# Mutating a minibinder against an alphaproteobacterial dehydratase

The target was a dehydratase from Alphaproteobacteria.

Target sequence: MCMKYFEDIEVGEVWDLGQRAVEAAEIIEFATQYDPQPFHTDAAAAEASFFDGLIASGWHTCAIVMELLANYIKTEGLASLGAPGMDSCRWLVPVRPGDVLHGRTTILEARPSASKPMGLITVRTEVFNQDKAKVVQLEGVAMYGCRPIEAGETA

Starting binder: SLSEEDKKELKRIVKDAEYYFENHGDIDKENNFKVFIDMASKFLKNDEVKEEAKAALAKIKELKNQ

Predicted complex (target, then binder):
């Protein structure tokens, strides 16, 4: 596999993370474990709620974003080292059963670490539904490894 | 399509616009309000729900202009 390192990532790049459908059964399953509020777990209660129907937990939507991003990282061979946190997360539009979520990541800034063979990439990740409304915006820093020294060079 | 299902869809469009407005309506405002308006506008050609579509559009435009 050809690896893609910090040095290969350029500011202004846009990563198309693909798309993914969201169904009622998974909404209920996720929320039962991690966010068991009635409007996420019980279709009848959700219908009677402010939301007028079942909606996904915001944390479920974040997990789906991570699924799309992790698959992109794997496919591209990116040398991911994870992230130290998230600077902001904004849930803009409810996610409902049958929605199809499309993700994209924009590289806003990039700088090498002062002390480790890695770089820090500031990213904005945006998710749109089938109607093209932005449903989630995330901003944060991700870490990627630098290219190793080639064999035969001084260690 | 069933007129009751269309009325429910219009109600959801308004609820989603209200949620967006109350929380983070300044993020991607032009895009998201355009989407809500376009979605509701599609129902104007359905005589069975035309009045509901007009009401939804009026509410969404009111939110956008606040």
């Amino acid at each position: 596999m050809c690896m893609k390192y910090f040095e290969d990532i350029e500011v202004g790049e846009v990563w198309d993370l693909g798309q993914r459908a969201v169904e009622a059964a998974e909404i209920i399953e996720f929320a039962t474990q991690y966010d068991p509020q009635p409007f996420h777990t019980d279709a009848a209660a959700a219908e009677a709620s402010f939301f007028d129907g079942l909606i996904a937990s915001g944390w479920h939507t974040c997990a789906i974003v991570m699924e799309l991003l992790a698959n992109y990282i794997k496919t591209e061979g990116l040398a991911s080292l994870g992230a130290p946190g998230m600077d902001s997360c904004r849930w803009l539009v409810p996610v409902r059963p049958g929605d199809v979520l499309h993700g994209r990541t924009t590289i806003l800034e990039a700088r090498p670490s002062a002390s480790k063979p890695m770089g820090l990439i500031t990213v904005r990740t945006e998710v749109f539904n089938q109607d093209k409304a932005k449903v989630v915006q995330l901003e944060g820093v991700a870490m990627y490894g630098c290219r190793p020294i080639e064999a035969g060079e001084t260690a | 399509s069933l007129s009751e299902e269309d009325k429910k869809e219009l109600k959801r469009i308004v609820k989603d616009a209200e949620y967006y407005f109350e929380n983070h309506g300044d993020i991607d405002k032009e895009n998201n309000f355009k989407v809500f308006i376009d979605m509701a506008s599609k129902f104007l050609k359905n005589d069975e729900v035309k009045e509901e579509a007009k009401a939804a559009l009026a509410k969404i435009k009111e939110l956008k202009n606040q």

All structures and changes in binding were computed, not measured.

## 1. K11N+N31M+M39R

Carrying K11N+N31M+M39R, the binder was predicted to bind less readily than the starting design, which remained the incumbent. In helix 1, Asn11 replaced a salt bridge to target Asp52 with a hydrogen bond. In helix 2, Met31 gave up a hydrogen bond to the backbone of target Lys132 and lay against Phe128 and Lys134, while binder Arg39 added a salt bridge to target Asp131. The polar losses may have outweighed the gains.

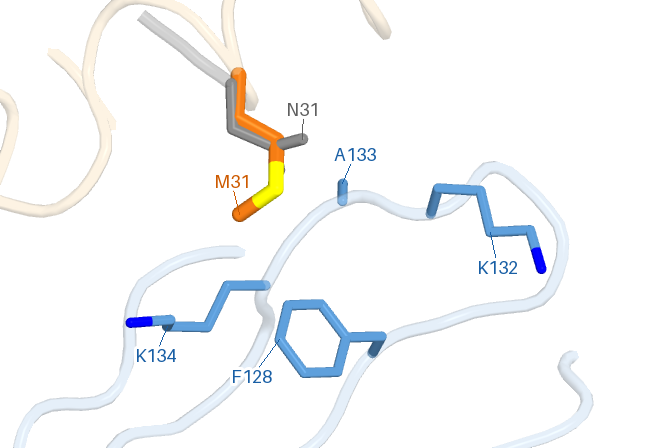
N31M, with the old side chain gray, the new one orange, and target Phe128, Lys132, Ala133 and Lys134 blue. Here and below, any dashes link polar atoms that lie close in one sampled model; the text follows the consensus of the predictions, so the two can differ.

## 2. D16I+V35W+M39K

Once D16I+V35W+M39K was made, the modelled interaction was weakened, and the incumbent stayed. Binder Ile16 still touched target Pro94 but could not pair with Arg96 as aspartate had. The bulky Trp35 reached target Val93 and hydrogen-bonded to Asp131, yet binder Lys39 found no lasting partner and Tyr19 left target Leu92 and Pro94. The large indole may have displaced other parts of the binder.

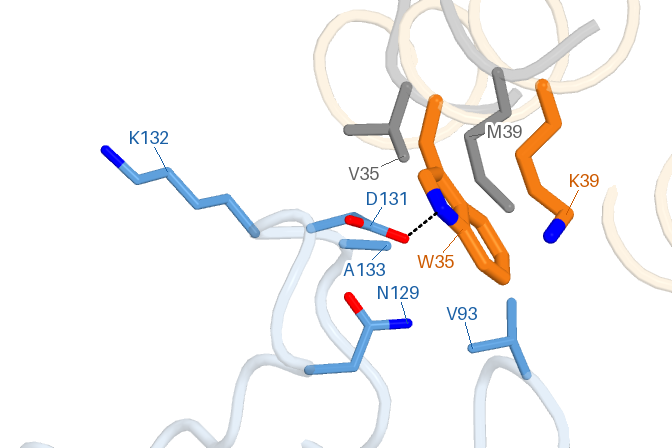
V35W+M39K beside target Val93, Asp131, Lys132 and Ala133.

## 3. D16F

Against the target, the D16F variant was predicted to perform worse than the incumbent and was dropped. The new ring in helix 1 rested on target Pro94 and Arg96, but the aspartate's salt bridge to Arg96 was gone. Binder Glu9 paired with that arginine instead, apparently without compensating, which suggested that the placement of the negative charge mattered.

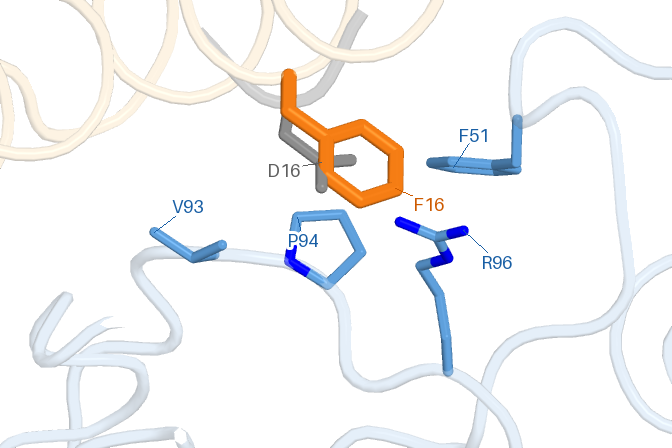
D16F near target Phe51, Val93, Pro94 and Arg96.

## 4. D16E+Y19H+N32H

With D16E+Y19H+N32H, the binder was expected to bind far less readily and was discarded. It could not be placed reliably on the target, so its contacts were unknown. In the incumbent, Asp16 paired with target Arg96, Tyr19 covered target Leu92 and Pro94, and Asn32 hydrogen-bonded to the backbone of target Lys134. Altered reach or shape could have disturbed any of these.

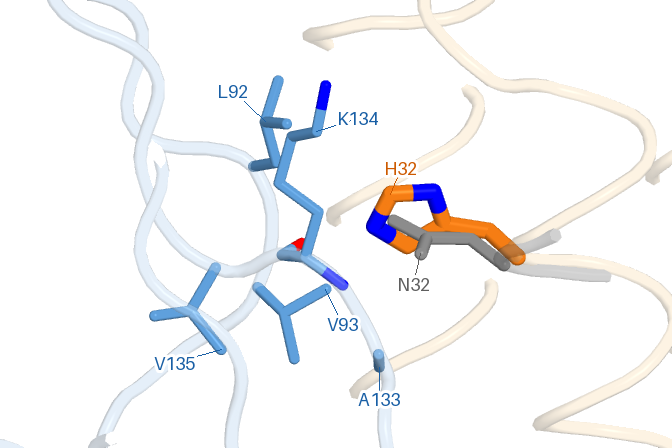
N32H, overlaid on the incumbent's pose, near target Leu92, Val93, Ala133 and Lys134.

## 5. V35A

Once V35A was made, the predicted interaction was strengthened, and the variant became the incumbent. In helix 2, Val35 had touched target Asp131, Lys132 and Ala133, whereas alanine touched only Ala133. However, binder Phe36 now met target Val93, and binder Lys42 formed a salt bridge with Asp131. The smaller side chain probably let the helix settle more closely against the target's loops.

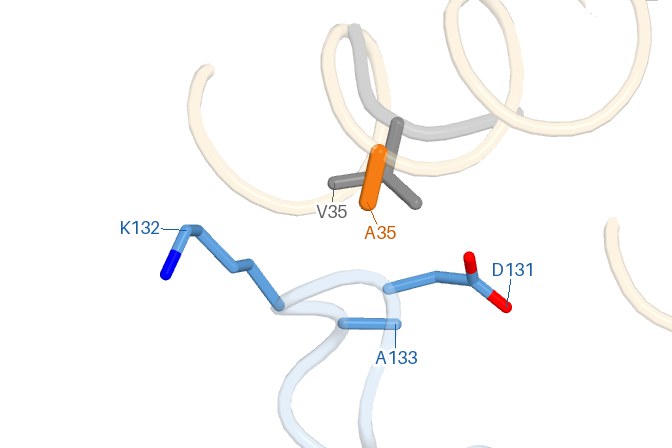
V35A facing target Asp131, Lys132 and Ala133.

## 6. K11Y+N31I+N32W

The K11Y+N31I+N32W variant performed far worse than the incumbent in the predictions and was set aside. No dependable binding mode emerged. Binder Lys11 had only grazed target Asp52, but Asn31 and Asn32 had hydrogen-bonded to the target backbone at Lys132 and Lys134. Replacing these compact amides with bulkier, hydrophobic groups was a plausible cause.

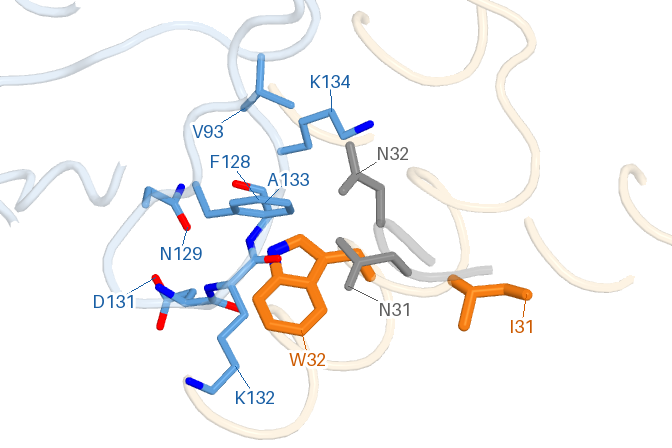
N31I+N32W, superposed on the incumbent's pose, near target Phe128, Lys132, Ala133 and Lys134.

## 7. D16P+Y19R+D26G

Bearing D16P+Y19R+D26G, the binder was computed to bind far less readily, so the incumbent stood. The variant's position on the target was uncertain. The mutations removed the acids that paired with target Arg96 and Arg90, along with a tyrosine that touched target Leu92 and hydrogen-bonded to the Trp91 backbone. Proline, which lacks a backbone amide hydrogen, may also have distorted helix 1.

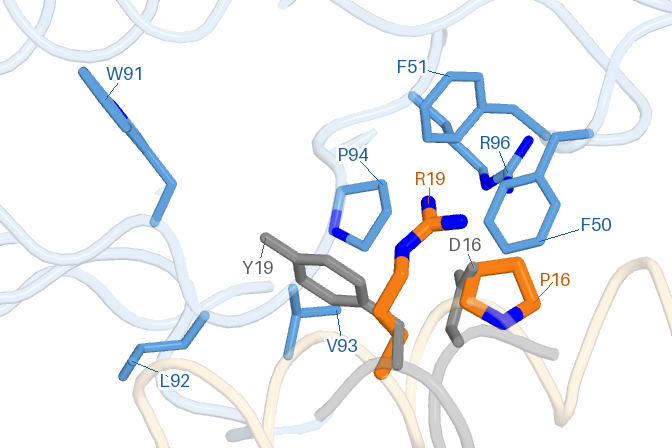
D16P+Y19R, laid onto the incumbent's pose, near target Trp91, Leu92, Pro94 and Arg96.

## 8. K11R+D26E+M39K

After K11R+D26E+M39K was introduced, the modelled interaction was strengthened, and these mutations joined V35A in the incumbent. Arg11 turned a glancing contact with target Asp52 into a salt bridge. Lys39 lay against target Asp131, as methionine had, and took over the salt bridge from binder Lys42. In the binder's loop, Glu26 lost the pairing with target Arg90. Better charge matching at the target aspartates probably outweighed that loss, although no mutation was tested alone.

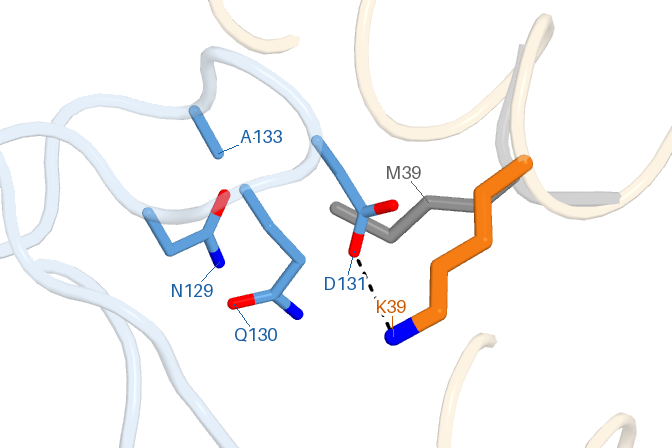
M39K beside target Asn129, Gln130, Asp131 and Ala133.

## 9. D28F+F36T+K42E

Against the target, the D28F+F36T+K42E variant was predicted to fare far worse than the incumbent and was rejected. It gave no trustworthy complex. Binder Asp28 had formed a salt bridge with target Lys134, and binder Phe36 had covered target Val93; neither replacement seemed suited to the same role. Binder Lys42 no longer had a stable partner, but glutamate there might have repelled target Asp131.

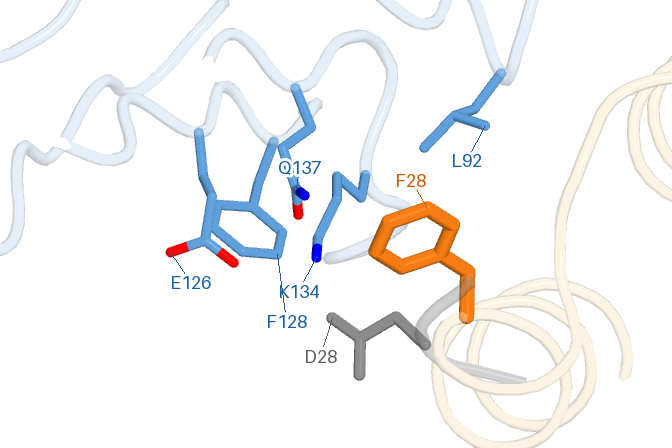
D28F among target Leu92, Glu126, Phe128 and Lys134.

## 10. D28K

With D28K alone, the binder was expected to bind far less readily, and the incumbent kept Asp28. This loop aspartate had paired with target Lys134 despite the nearby negative charge of Glu126. Lysine held on to neither. Binder Glu30 took up Lys134, but His24 lost target Arg90 and Asn31 lost its bond to the target backbone. Reversing the charge thus appeared to unsettle the surrounding interface.

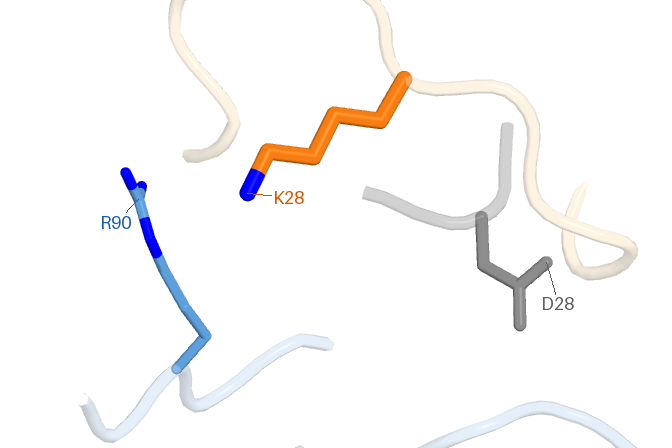
D28K near target Arg90, with the old binder laid onto the new pose.

## 11. Y19F+Y20F+N31E

Once Y19F+Y20F+N31E was made, the predicted interaction was undermined, leaving the incumbent in place. The rings kept their nonpolar contacts along target Leu92, Val93 and Pro94, but Phe19 lacked the hydroxyl that had bonded to the backbone of target Trp91. Glu31 lost the bond to target Lys132, and binder His24 and Asn32 no longer rested against target Arg90 and Lys134, respectively. The cost could not be assigned to one mutation.

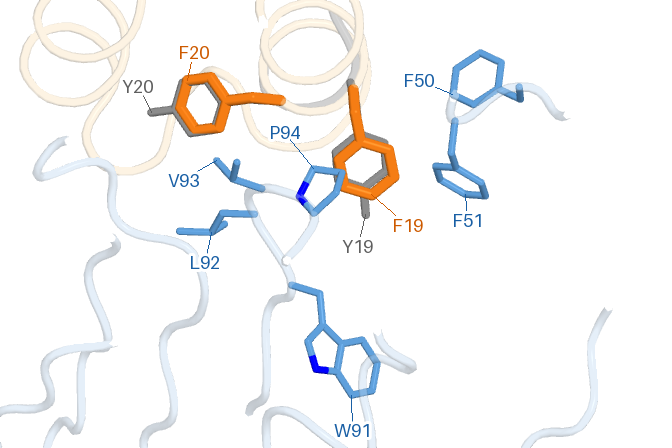
Y19F+Y20F against target Trp91, Leu92, Val93 and Pro94.

## 12. K8L+Y19F+E22N

The K8L+Y19F+E22N variant was predicted to outperform the incumbent and replaced it. Phe19 again gave up the bond to target Trp91, but now reached Phe51 as well as Leu92 and Pro94. Leu8 lost a salt bridge to target Glu47 and only brushed Asp52, while position 22 still made no lasting contact. Binder Arg12 moved from target Glu47 to Asp52, and binder Lys15 gained contacts with target Phe50 and Asp52. Together, the mutations may have seated helix 1 better against this target loop.

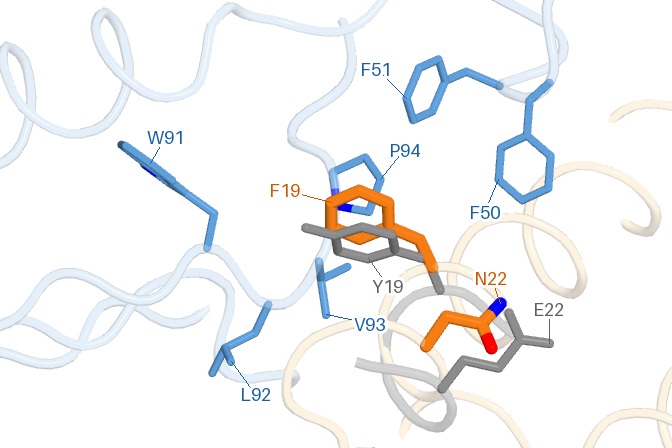
Y19F+E22N with target Phe50, Phe51, Leu92 and Pro94.

## 13. F19E+Y20R+K39E

Given F19E+Y20R+K39E, the binder was computed to bind far less readily and was not retained. Its placement was unresolved. Charged side chains had replaced the rings covering target Phe51, Leu92, Val93 and Pro94, and burying charge against a nonpolar surface is generally costly. Glu39 also put an acid where lysine had paired with target Asp131, so either mismatch could have contributed.

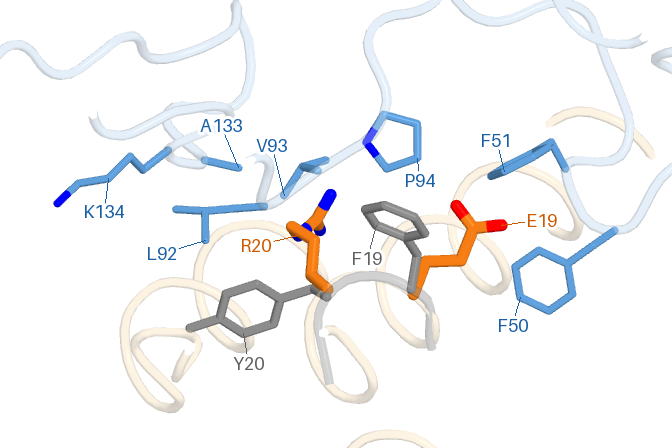
F19E+Y20R, overlaid on the incumbent's pose, near target Phe51, Leu92, Val93 and Pro94.

## 14. D6A

Once D6A was made, the modelled interaction stayed about as in the incumbent, and the mutation was not adopted. Neither aspartate nor alanine at this position in helix 1 engaged the target consistently, which fitted the neutral result.

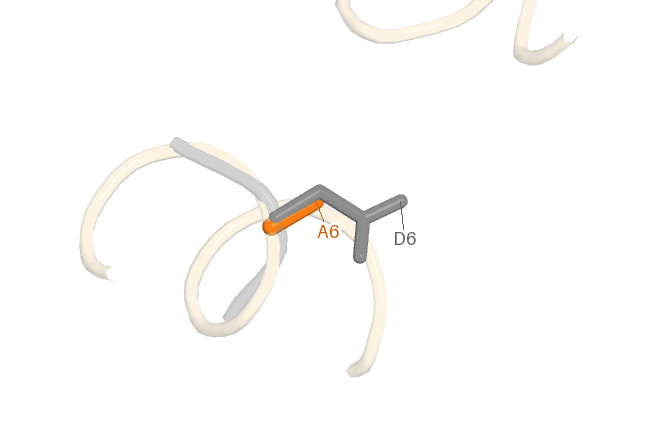
D6A, with no target residue near enough to be drawn.

## 15. L8K+H24N+N31E

Against the target, the L8K+H24N+N31E variant was predicted to perform on par with the incumbent, which was kept. Lys8 restored the salt bridge to target Glu47, and Asn24 added hydrogen bonds to target Arg90 and the Trp91 backbone. Meanwhile, Glu31 lost the bond to target Lys132, binder Lys15 lost its polar links to target Phe50 and Asp52, and Phe19 left target Phe51. Gains and losses seemed to cancel.

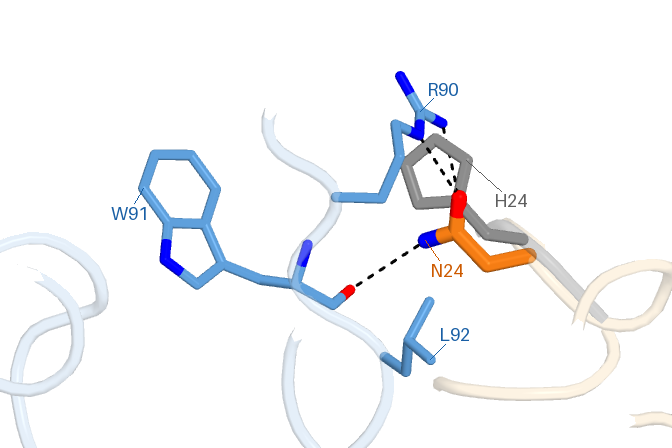
H24N beside target Arg90, Trp91 and Leu92.

## 16. K15R

Carrying K15R, the binder was expected to bind about as before, and the incumbent kept Lys15. Arginine preserved the hydrogen bond to the backbone of target Phe50 and the salt bridge to Asp52, so either basic residue appeared adequate. Elsewhere, binder His24 gained a bond to the backbone of target Trp91, while Phe19 lost touch with target Phe51.

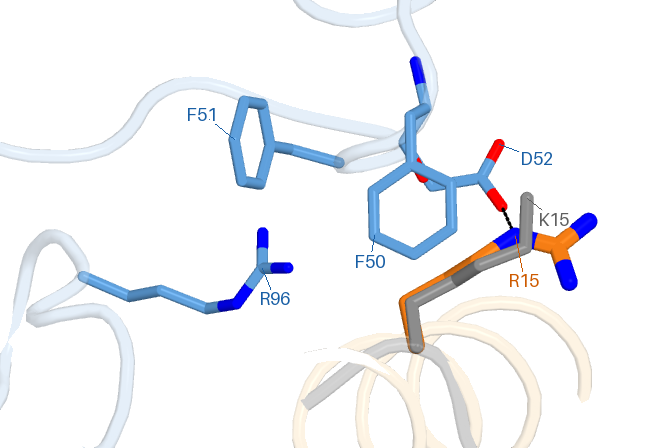
K15R near target Phe50, Phe51, Asp52 and Arg96.

## What the predictions favored

The best design came from step 12. It carried K8L+K11R+Y19F+E22N+D26E+V35A+M39K and was predicted to bind far better than the starting design, in a confidently modelled complex.

Final binder: SLSEEDKLELRRIVKDAEFYFNNHGEIDKENNFKAFIDKASKFLKNDEVKEEAKAALAKIKELKNQ

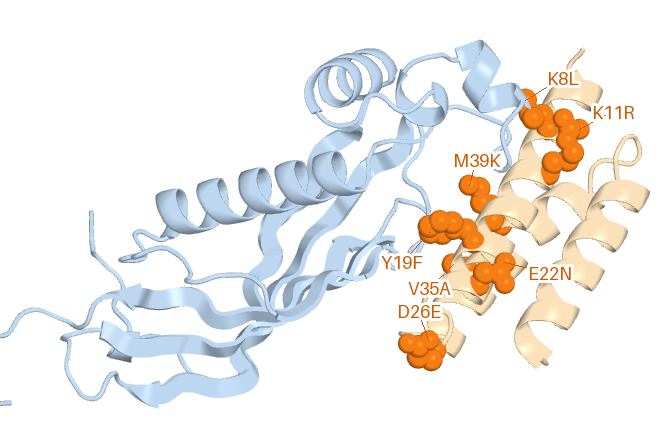
The whole final complex, with the target pale blue, the binder pale orange and the mutated side chains as orange spheres.

The predictions favored aromatic rings at binder positions 19 and 20, covering target Phe51, Leu92, Val93 and Pro94, with binder Ile27 and Phe36 extending the nonpolar contact. Around this patch they favored complementary charges: binder Asp16 and Asp28 for target Arg96 and Lys134, basic residues at 11 and 15 for target Asp52, and lysine at 39 for target Asp131.

In helix 2, the preferred arrangement was a small alanine at 35 against target Ala133, with Asn31 and Asn32 bonding to the target backbone, although losing Asn31 was tolerated alongside other mutations. The clearest changes to avoid, each tested alone, were a positive charge at 28 and a phenylalanine in place of the acid at 16. Combined mutations also argued, less directly, against charges at 19 and 20 and bulky rings at 32 and 35.